Client: The target is an MmcQ/YjbR family DNA-binding protein from Devosia sp.

Target sequence: MSSEPEIDRMLRLCAERGLPAVTIGTSYGRPALKVGPRSFAAVRNPGEMVLHCPLEHKELLMEMAPQLYWQTEHFRGWPGLLVRLDAISDEELGLRLEDAWRFRASRRLQRSFAERRPA

Starting nanobody, numbered sequentially: QVQLQESGGGLVQPGGSLRLSCAASGFTFSRHAMRWYRQAPGEEREFVAFIFSDGSLTNYADSVKGRFTISRDNGKNTLYLQMNSLKPEDTAVYFCVARLSRGNKSWGQGTQVTVSS

This is the structural model for those sequences.
């Protein structure tokens, strides 16, 4: 089996979790996942994903798992962080993609999804 | 002044359940993410659970995933932790923590949970 492209791994994990309205597009010329018109994850460099994430949550992620989650100075104060795709498990990546989808999805989509999968 | 008061701790047998509460005052509770931490004797404080200000996002330590559920009621300024399938390893003082601006954290006094065979 050939290597799965990083964007296809990300899309597959979103589909496995039943996230609606996810499409592939671009963000700054790089492959990205979008929910409607808004991106929520993108491949920045090989093995590196930009993940949209509330400031308080990214702080937690970097505290608890600095081997997976990090930022450059460019990202400070911005609601997003970097993820090491070659180190993160599919299970955790799926959870983070769902979190990012929820962060960027319209309130209608969030409510519709929550009714199917109560927290 | 920021106040966080935990309650609901106690002694429980393995496999049992407890629900912790944390009453919050002195800040706008609905605008801040909240966390639970725990500390066993002689150990460092350990992250347990996180919930975003509107409740839309949660995260858990691996050791409690599937057994614990964090929730909040912004109308009552109260944070909760439902703890199911408790194990002796869950024995600790549990702290409610508010993440305030610029990384400042406010901690409650803690509530003791003891899981004893």
């Amino acid at each position: 089996m050939s290597s799965e492209p990083e964007i296809d791994r990300m899309l597959r994990l979103c589909a496995e979790r039943g996230l609606p309205a996810v499409t592939i597009g671009t963000s700054y010329g790089r492959p990205a996942l979008k929910v409607g018109p808004r991106s929520f994850a993108a491949v920045r460099n090989p093995g590196e994903m930009v993940l949209h994430c509330p400031l308080e949550h990214k702080e937690l992620l970097m505290e608890m798992a600095p081997q997976l989650y990090w930022q450059t100075e460019h990202f400070r104060g911005w609601p997003g962080l970097l993820v090491r795709l070659d180190a993160i498990s599919d299970e955790e990546l799926g959870l983070r993609l769902e979190d990012a989808w929820r962060f960027r999805a319209s309130r209608r989509l969030q409510r519709s999804f929550a009714e199917r999968r109560p927290a | 002044q920021v106040q966080l008061q935990e309650s609901g701790g106690g002694l429980v047998q393995p496999g049992g359940s407890l629900r912790l509460s944390c009453a919050a005052s002195g800040f706008t509770f609905s605008r801040h993410a909240m966390r639970w931490y725990r500390q066993a004797p002689g150990e460092e404080r350990e992250f347990v659970a996180f919930i975003f200000s509107d409740g839309s996002l949660t995260n858990y330590a691996d050791s409690v995933k599937g057994r614990f559920t964090i929730s909040r009621d912004n109308g009552k300024n109260t944070l909760y932790l439902q703890m199911n399938s408790l194990k002796p390893e869950d024995t600790a003082v549990y702290f409610c923590v508010a993440r305030l601006s610029r990384g400042n954290k406010s901690w409650g006094q803690g509530t003791q949970v003891t899981v004893s065979s």

Consultant: All structures and outcomes here are a model's predictions, plausible but unconfirmed by measurement.

Client: The first round changes the binder's S to N at position 56 and N to F at position 59. What happens?

Consultant: It ranks far worse than the start, which remains our reference. In CDR2, N59 hydrogen-bonds to target H57 and rests against L60, while binder S56 only grazes target R102. The variant has no reliable pose, but phenylalanine cannot make that hydrogen bond, which may matter.

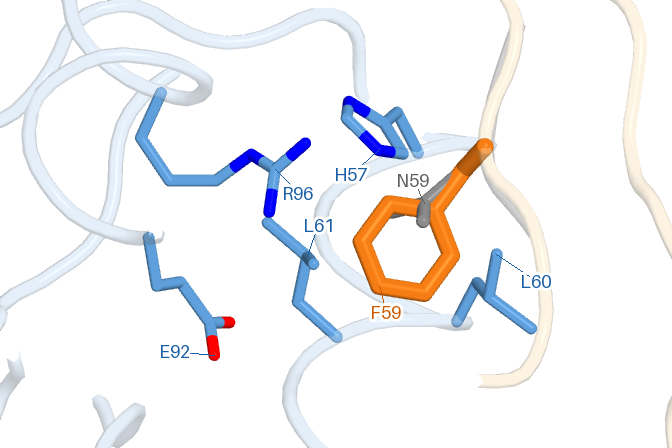
N to F at position 59, overlaid on the earlier pose near target H57 and L60, with the old side chain gray, the new orange and target residues blue. The close-ups each come from a single predicted structure, whose polar contacts are dashed; the text counts only contacts that most of the models share.

Client: What about S to P at position 56 with T to M at position 58?

Consultant: That is a large predicted loss. Neither original residue has much contact with the target, and the variant's placement is uncertain, so contacts don't explain it.

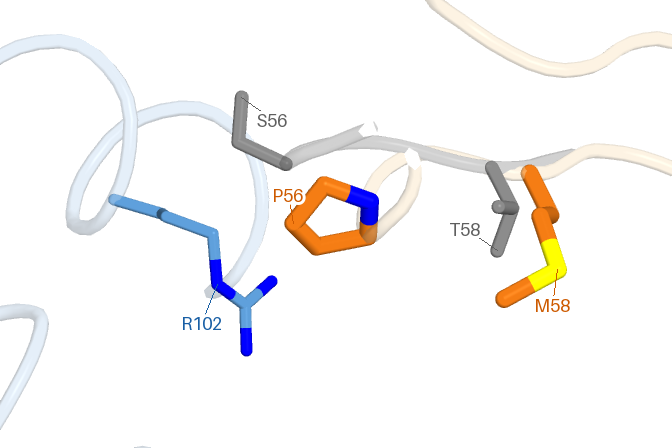
S to P at position 56 and T to M at position 58, with target R102.

Client: And N to Y at position 59 with K to N at position 105?

Consultant: It is inferior by the score. The pair gives up N59's hydrogen bond to target H57 and the salt bridge from K105, in CDR3, to target E63. No dependable pose emerges, and either substitution could be responsible.

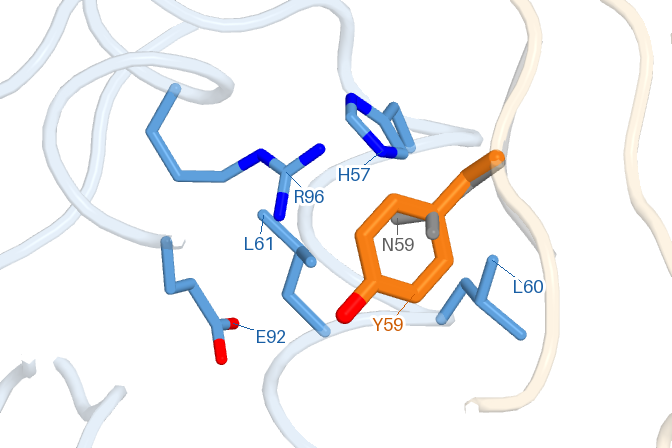
N to Y at position 59, overlaid on the earlier pose near target H57 and L60.

Client: In CDR3, how do R to W at position 99 and G to T at position 103 fare?

Consultant: They rank far worse. Binder R99 forms a salt bridge with target E59, which G103 only brushes. The new pose is unresolved, but neutral tryptophan probably suits this acidic helix poorly.

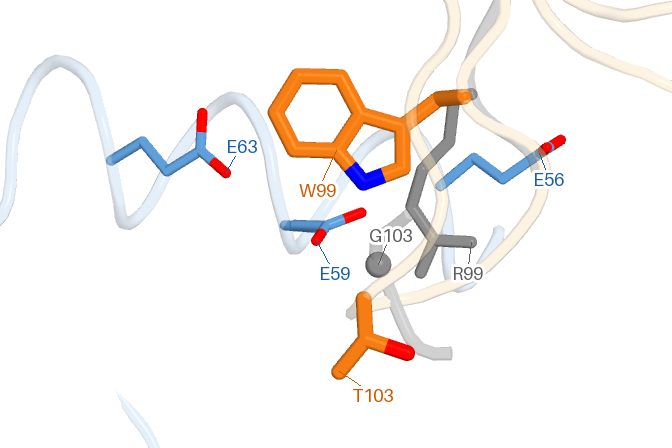
R to W at position 99 and G to T at position 103, overlaid on the earlier pose near target E56, E59 and E63.

Client: What comes of D to S at position 54 and S to W at position 56?

Consultant: A large predicted gain, and this becomes the reference. Where serine hardly reached, W56 lies against target R102 and F103 and makes a backbone hydrogen bond to that arginine. Its broad ring plausibly extends the buried surface, although binder R99 stops packing against target E59. Position 54 has no steady contact either way, but removing its negative charge may also contribute.

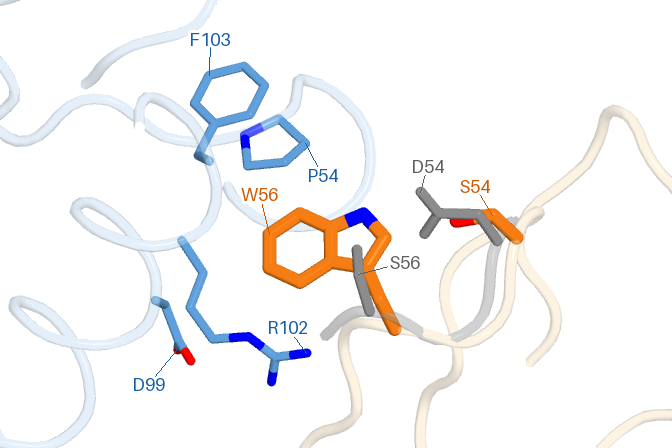
S to W at position 56 and D to S at position 54, with target P54, D99, R102 and F103.

Client: How about L to A at position 57 and G to K at position 103?

Consultant: By the score, that is far inferior to the new reference. L57, in CDR2, nestles among target P54, H57 and D99, whereas G103 is peripheral. Alanine probably leaves a gap, though there is no trustworthy pose to show it.

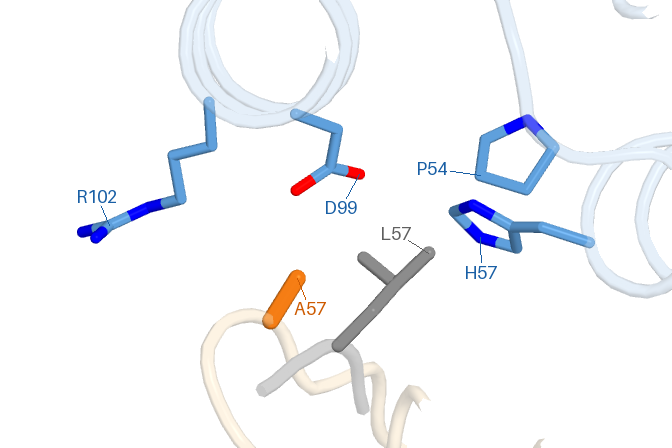
L to A at position 57, with target P54, H57 and D99.

Client: And R to Y at position 35 with L to N at position 57?

Consultant: This round ranks far worse. R35, in CDR1, pairs with target E59 and E63 and leans on L60. Tyrosine lacks its charge, and asparagine makes position 57 polar. Either might explain why the variant finds no convincing placement.

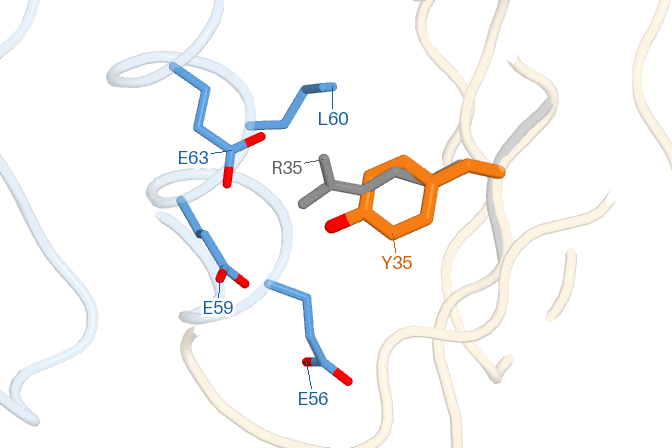
R to Y at position 35, overlaid on the earlier pose near target E59, L60 and E63.

Client: What do R to S at position 31 and F to T at position 50 do?

Consultant: They bring a large predicted loss. Binder R31 only skims target E56, but F50, in CDR2, covers target E56, H57 and L60. Losing that ring seems the likelier cause, though the substitutions come together and the new pose is uncertain.

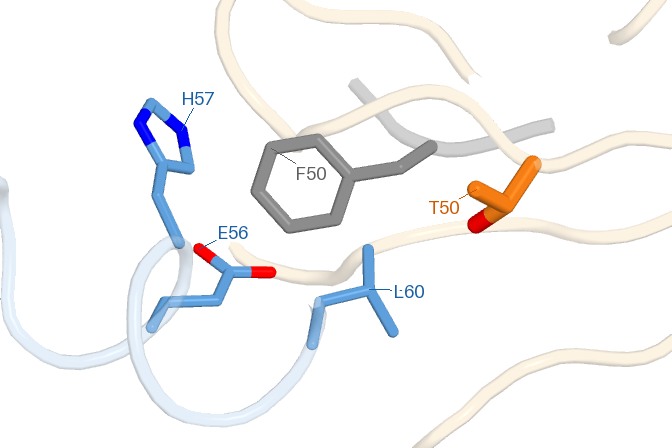
F to T at position 50, with target E56, H57 and L60.

Client: Suppose we take L to S at position 57 and R to Y at position 99?

Consultant: The result is far inferior by the score. Serine offers little to replace leucine against target P54 and H57, and tyrosine cannot keep the salt bridge to target E59. That is chemical inference, since the variant has no settled pose.

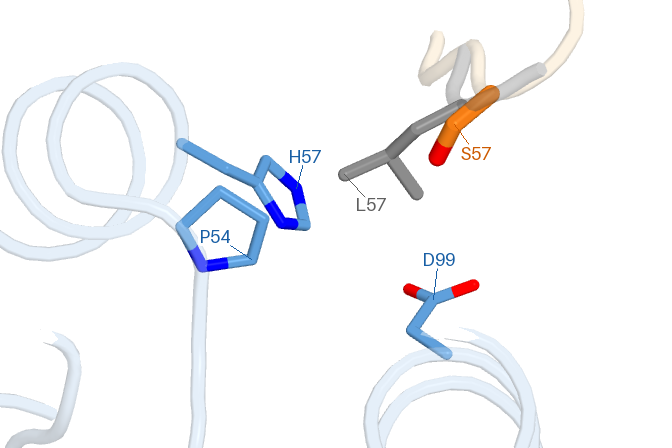
L to S at position 57, overlaid on the earlier pose near target P54, H57 and D99.

Client: What of F to T at position 50 together with N to Y at position 59?

Consultant: It ranks far worse. T50 still touches target L60 but no longer E56 or H57. Y59 meets target R96, giving up the H57 hydrogen bond and L60 contact. Binder F52 picks up target H57, but A33 leaves target E56, and W56 loses its backbone bond to target R102. These edits appear to loosen the fit along the central helix.

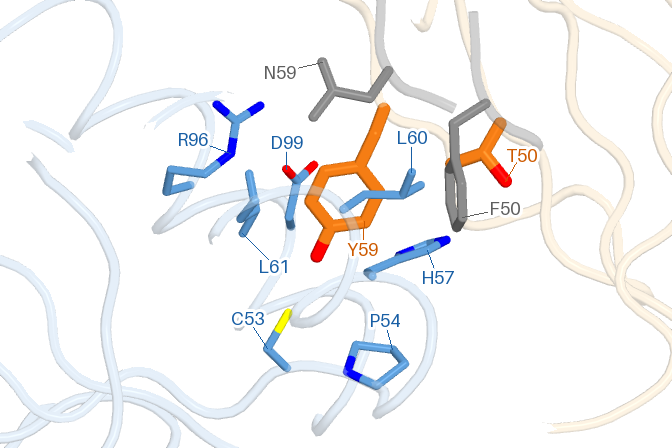
N to Y at position 59 and F to T at position 50, with target H57, L60 and R96.

Client: And R to Q at position 35 with N to Q at position 59?

Consultant: The predicted loss is large. Glutamine cannot reproduce R35's salt bridges to target E59 and E63, and at position 59 its extra length may misplace the amide that meets target H57. The variant's own contacts are undetermined.

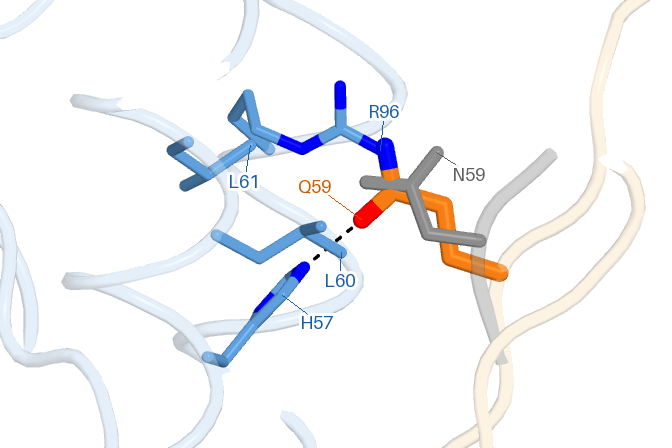
N to Q at position 59, with target H57 and L60.

Client: How do R to K at position 35 and L to K at position 57 compare?

Consultant: They are far inferior by the score. No reliable pose results. Lysine keeps position 35 positive but lacks arginine's forked tip, which may help span target E59 and E63. At position 57 it puts a charge where leucine packed, so neither substitution can be blamed alone.

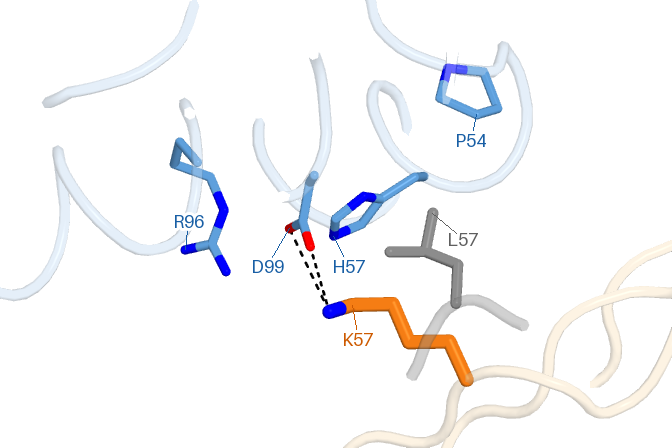
L to K at position 57, with target P54, H57, R96 and D99.

Client: What follows from W to S at position 56 and K to D at position 105?

Consultant: That design ranks far worse. It adopts a different pose, with S56 hydrogen-bonding to target R96 and D99 in place of tryptophan's contacts with target R102 and F103. D105 has no steady partner, so lysine's bridge to target E63 is gone. The new hydrogen bonds apparently do not compensate.

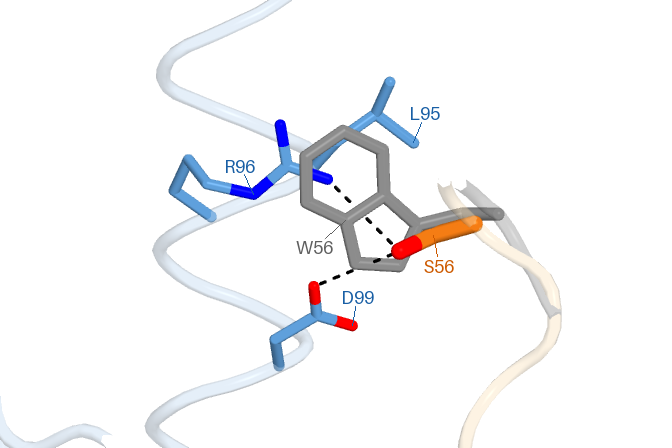
W to S at position 56, with the old binder overlaid on the new pose near target L95, R96 and D99.

Client: And W to S at position 56 with G to Y at position 103?

Consultant: A large predicted loss. The ring that covered target R102 and F103 is removed, and the binder cannot be placed with confidence. Two losses sharing this reversal suggest tryptophan matters, though neither isolates it.

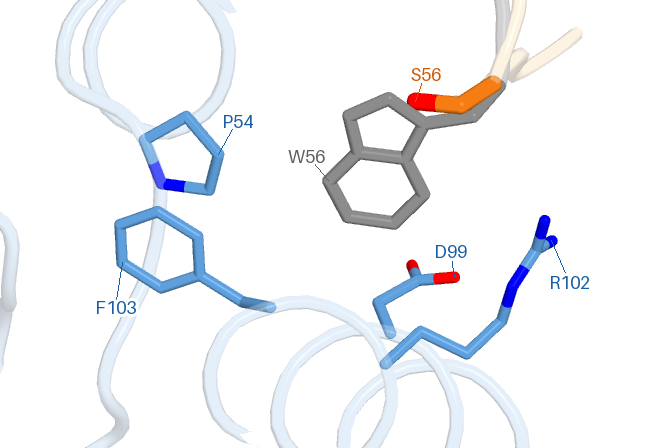
W to S at position 56, overlaid on the earlier pose near target R102 and F103.

Client: What about F to K at position 50 and L to Y at position 57?

Consultant: It scores as far inferior. Both original side chains press on target H57. Lysine replaces a flat nonpolar face with a flexible charged chain, and tyrosine may be too bulky for leucine's place, but the pose is too uncertain to tell.

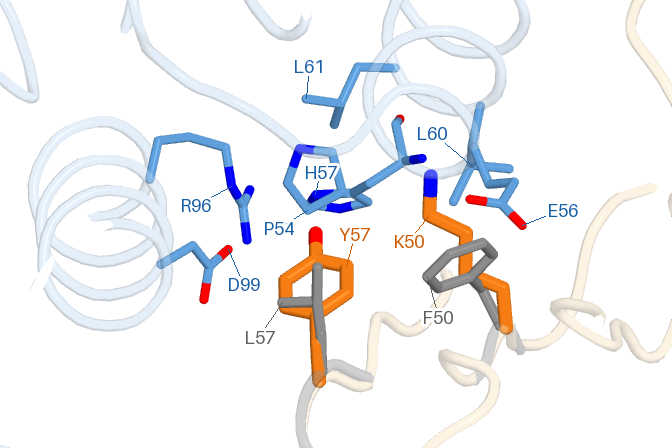
L to Y at position 57 and F to K at position 50, overlaid on the earlier pose near target P54, H57 and L60.

Client: How do F to I at position 52 and K to D at position 105 fare?

Consultant: The pair ranks better and becomes the reference. I52 keeps the contact with target P54 and adds E56. Binder S53 gains a hydrogen bond to target E56, W56 reaches target P54, and R99 shifts its packing from target E56 to E59. The smaller isoleucine may let CDR2 settle closer, though its effect is not isolated. D105 makes no steady contact, so lysine's bridge to target E63 looks dispensable here.

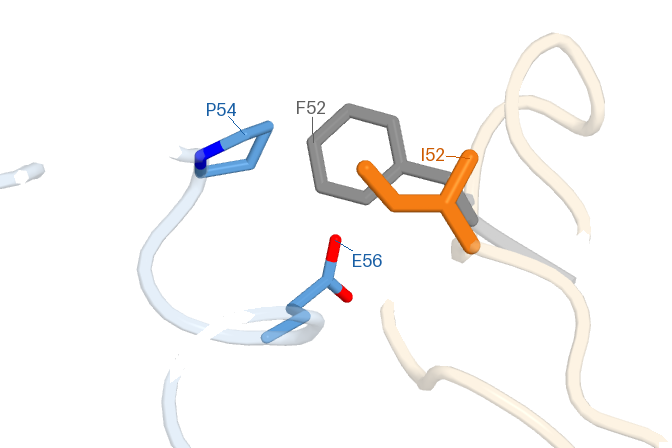
F to I at position 52, with target P54 and E56.

Client: And the binder's R to S at position 99 with R to H at position 102?

Consultant: Against that reference, it is a large predicted loss. R99 bridges target E59 and E63, while binder R102 only grazes E59. Neither replacement holds a steady contact, and binder R35 comes off target L60. The missing salt bridges are the likeliest cause.

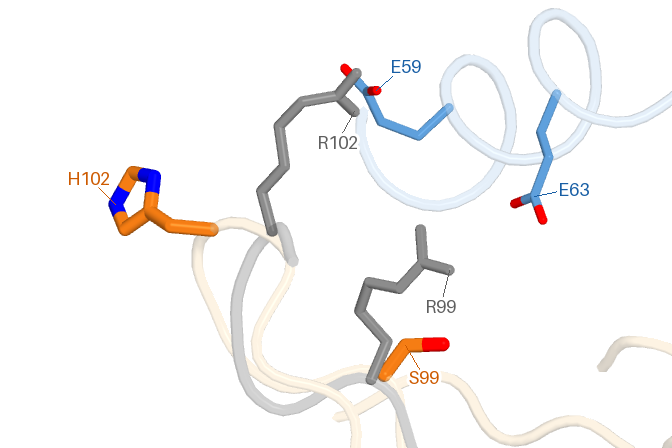
R to S at position 99 and R to H at position 102, with target E59 and E63.

Client: What happens with L to P at position 57 and R to N at position 99?

Consultant: They rank far worse. Proline may distort CDR2 where leucine met target P54, H57 and D99, and asparagine has no charge for target E59 and E63. The model offers no firm pose.

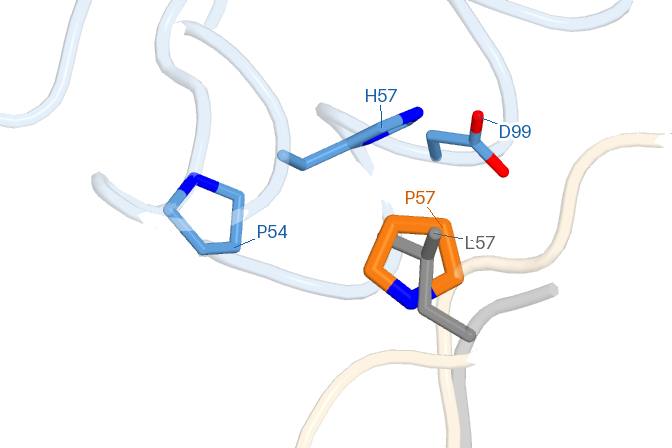
L to P at position 57, with target P54, H57 and D99.

Client: And L to Y at position 57 with R to Y at position 99?

Consultant: That is far inferior by the score. The placement is unreliable, but aromatic bulk presumably fails to replace leucine's fit near target P54, arginine's charge near target E59 and E63, or both.

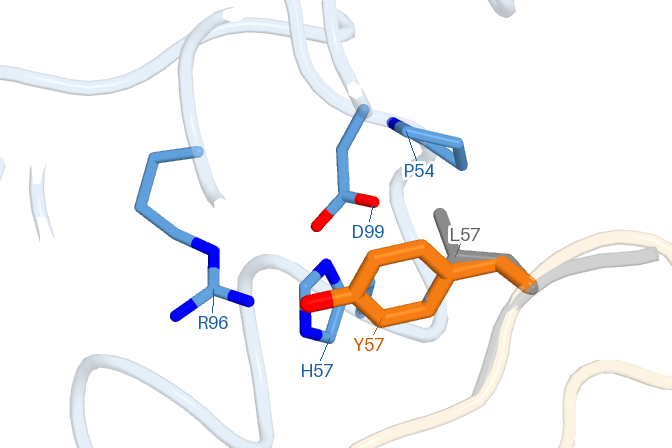
L to Y at position 57, overlaid on the earlier pose near target P54, H57 and D99.

Client: Which design is best overall?

Consultant: The one from round sixteen, which ranks far better than the start and has a confidently predicted interface. It carries F to I at position 52, D to S at position 54, S to W at position 56 and K to D at position 105.

Its sequence: QVQLQESGGGLVQPGGSLRLSCAASGFTFSRHAMRWYRQAPGEEREFVAFIISSGWLTNYADSVKGRFTISRDNGKNTLYLQMNSLKPEDTAVYFCVARLSRGNDSWGQGTQVTVSS

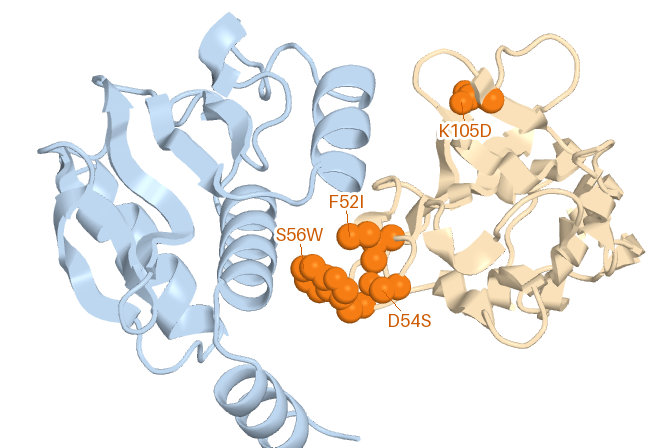
The final complex, target pale blue and binder pale orange, with side chains that differ from the start as orange spheres.

Client: So what does this target want from a binder?

Consultant: The predictions favor nonpolar cover over target P54, H57, L60 and M64, supplied by the binder's aromatic F50 and framework F47 and its branched I52 and L57. They also favor a large ring at binder position 56, where tryptophan reaches target R102 and F103.

Around that core, they favor arginine at binder positions 35 and 99, facing the acidic patch of target E59 and E63. Small residues supply hydrogen bonds: N59 to target H57, and S53 and the A33 backbone to target E56.

They disfavor removing those arginines, losing the rings at positions 50 and 56, or enlarging N59. Every replacement tried for L57, whether small, polar, charged or aromatic, also accompanies a large predicted loss. Because the substitutions all come in pairs, each single-position preference remains an inference.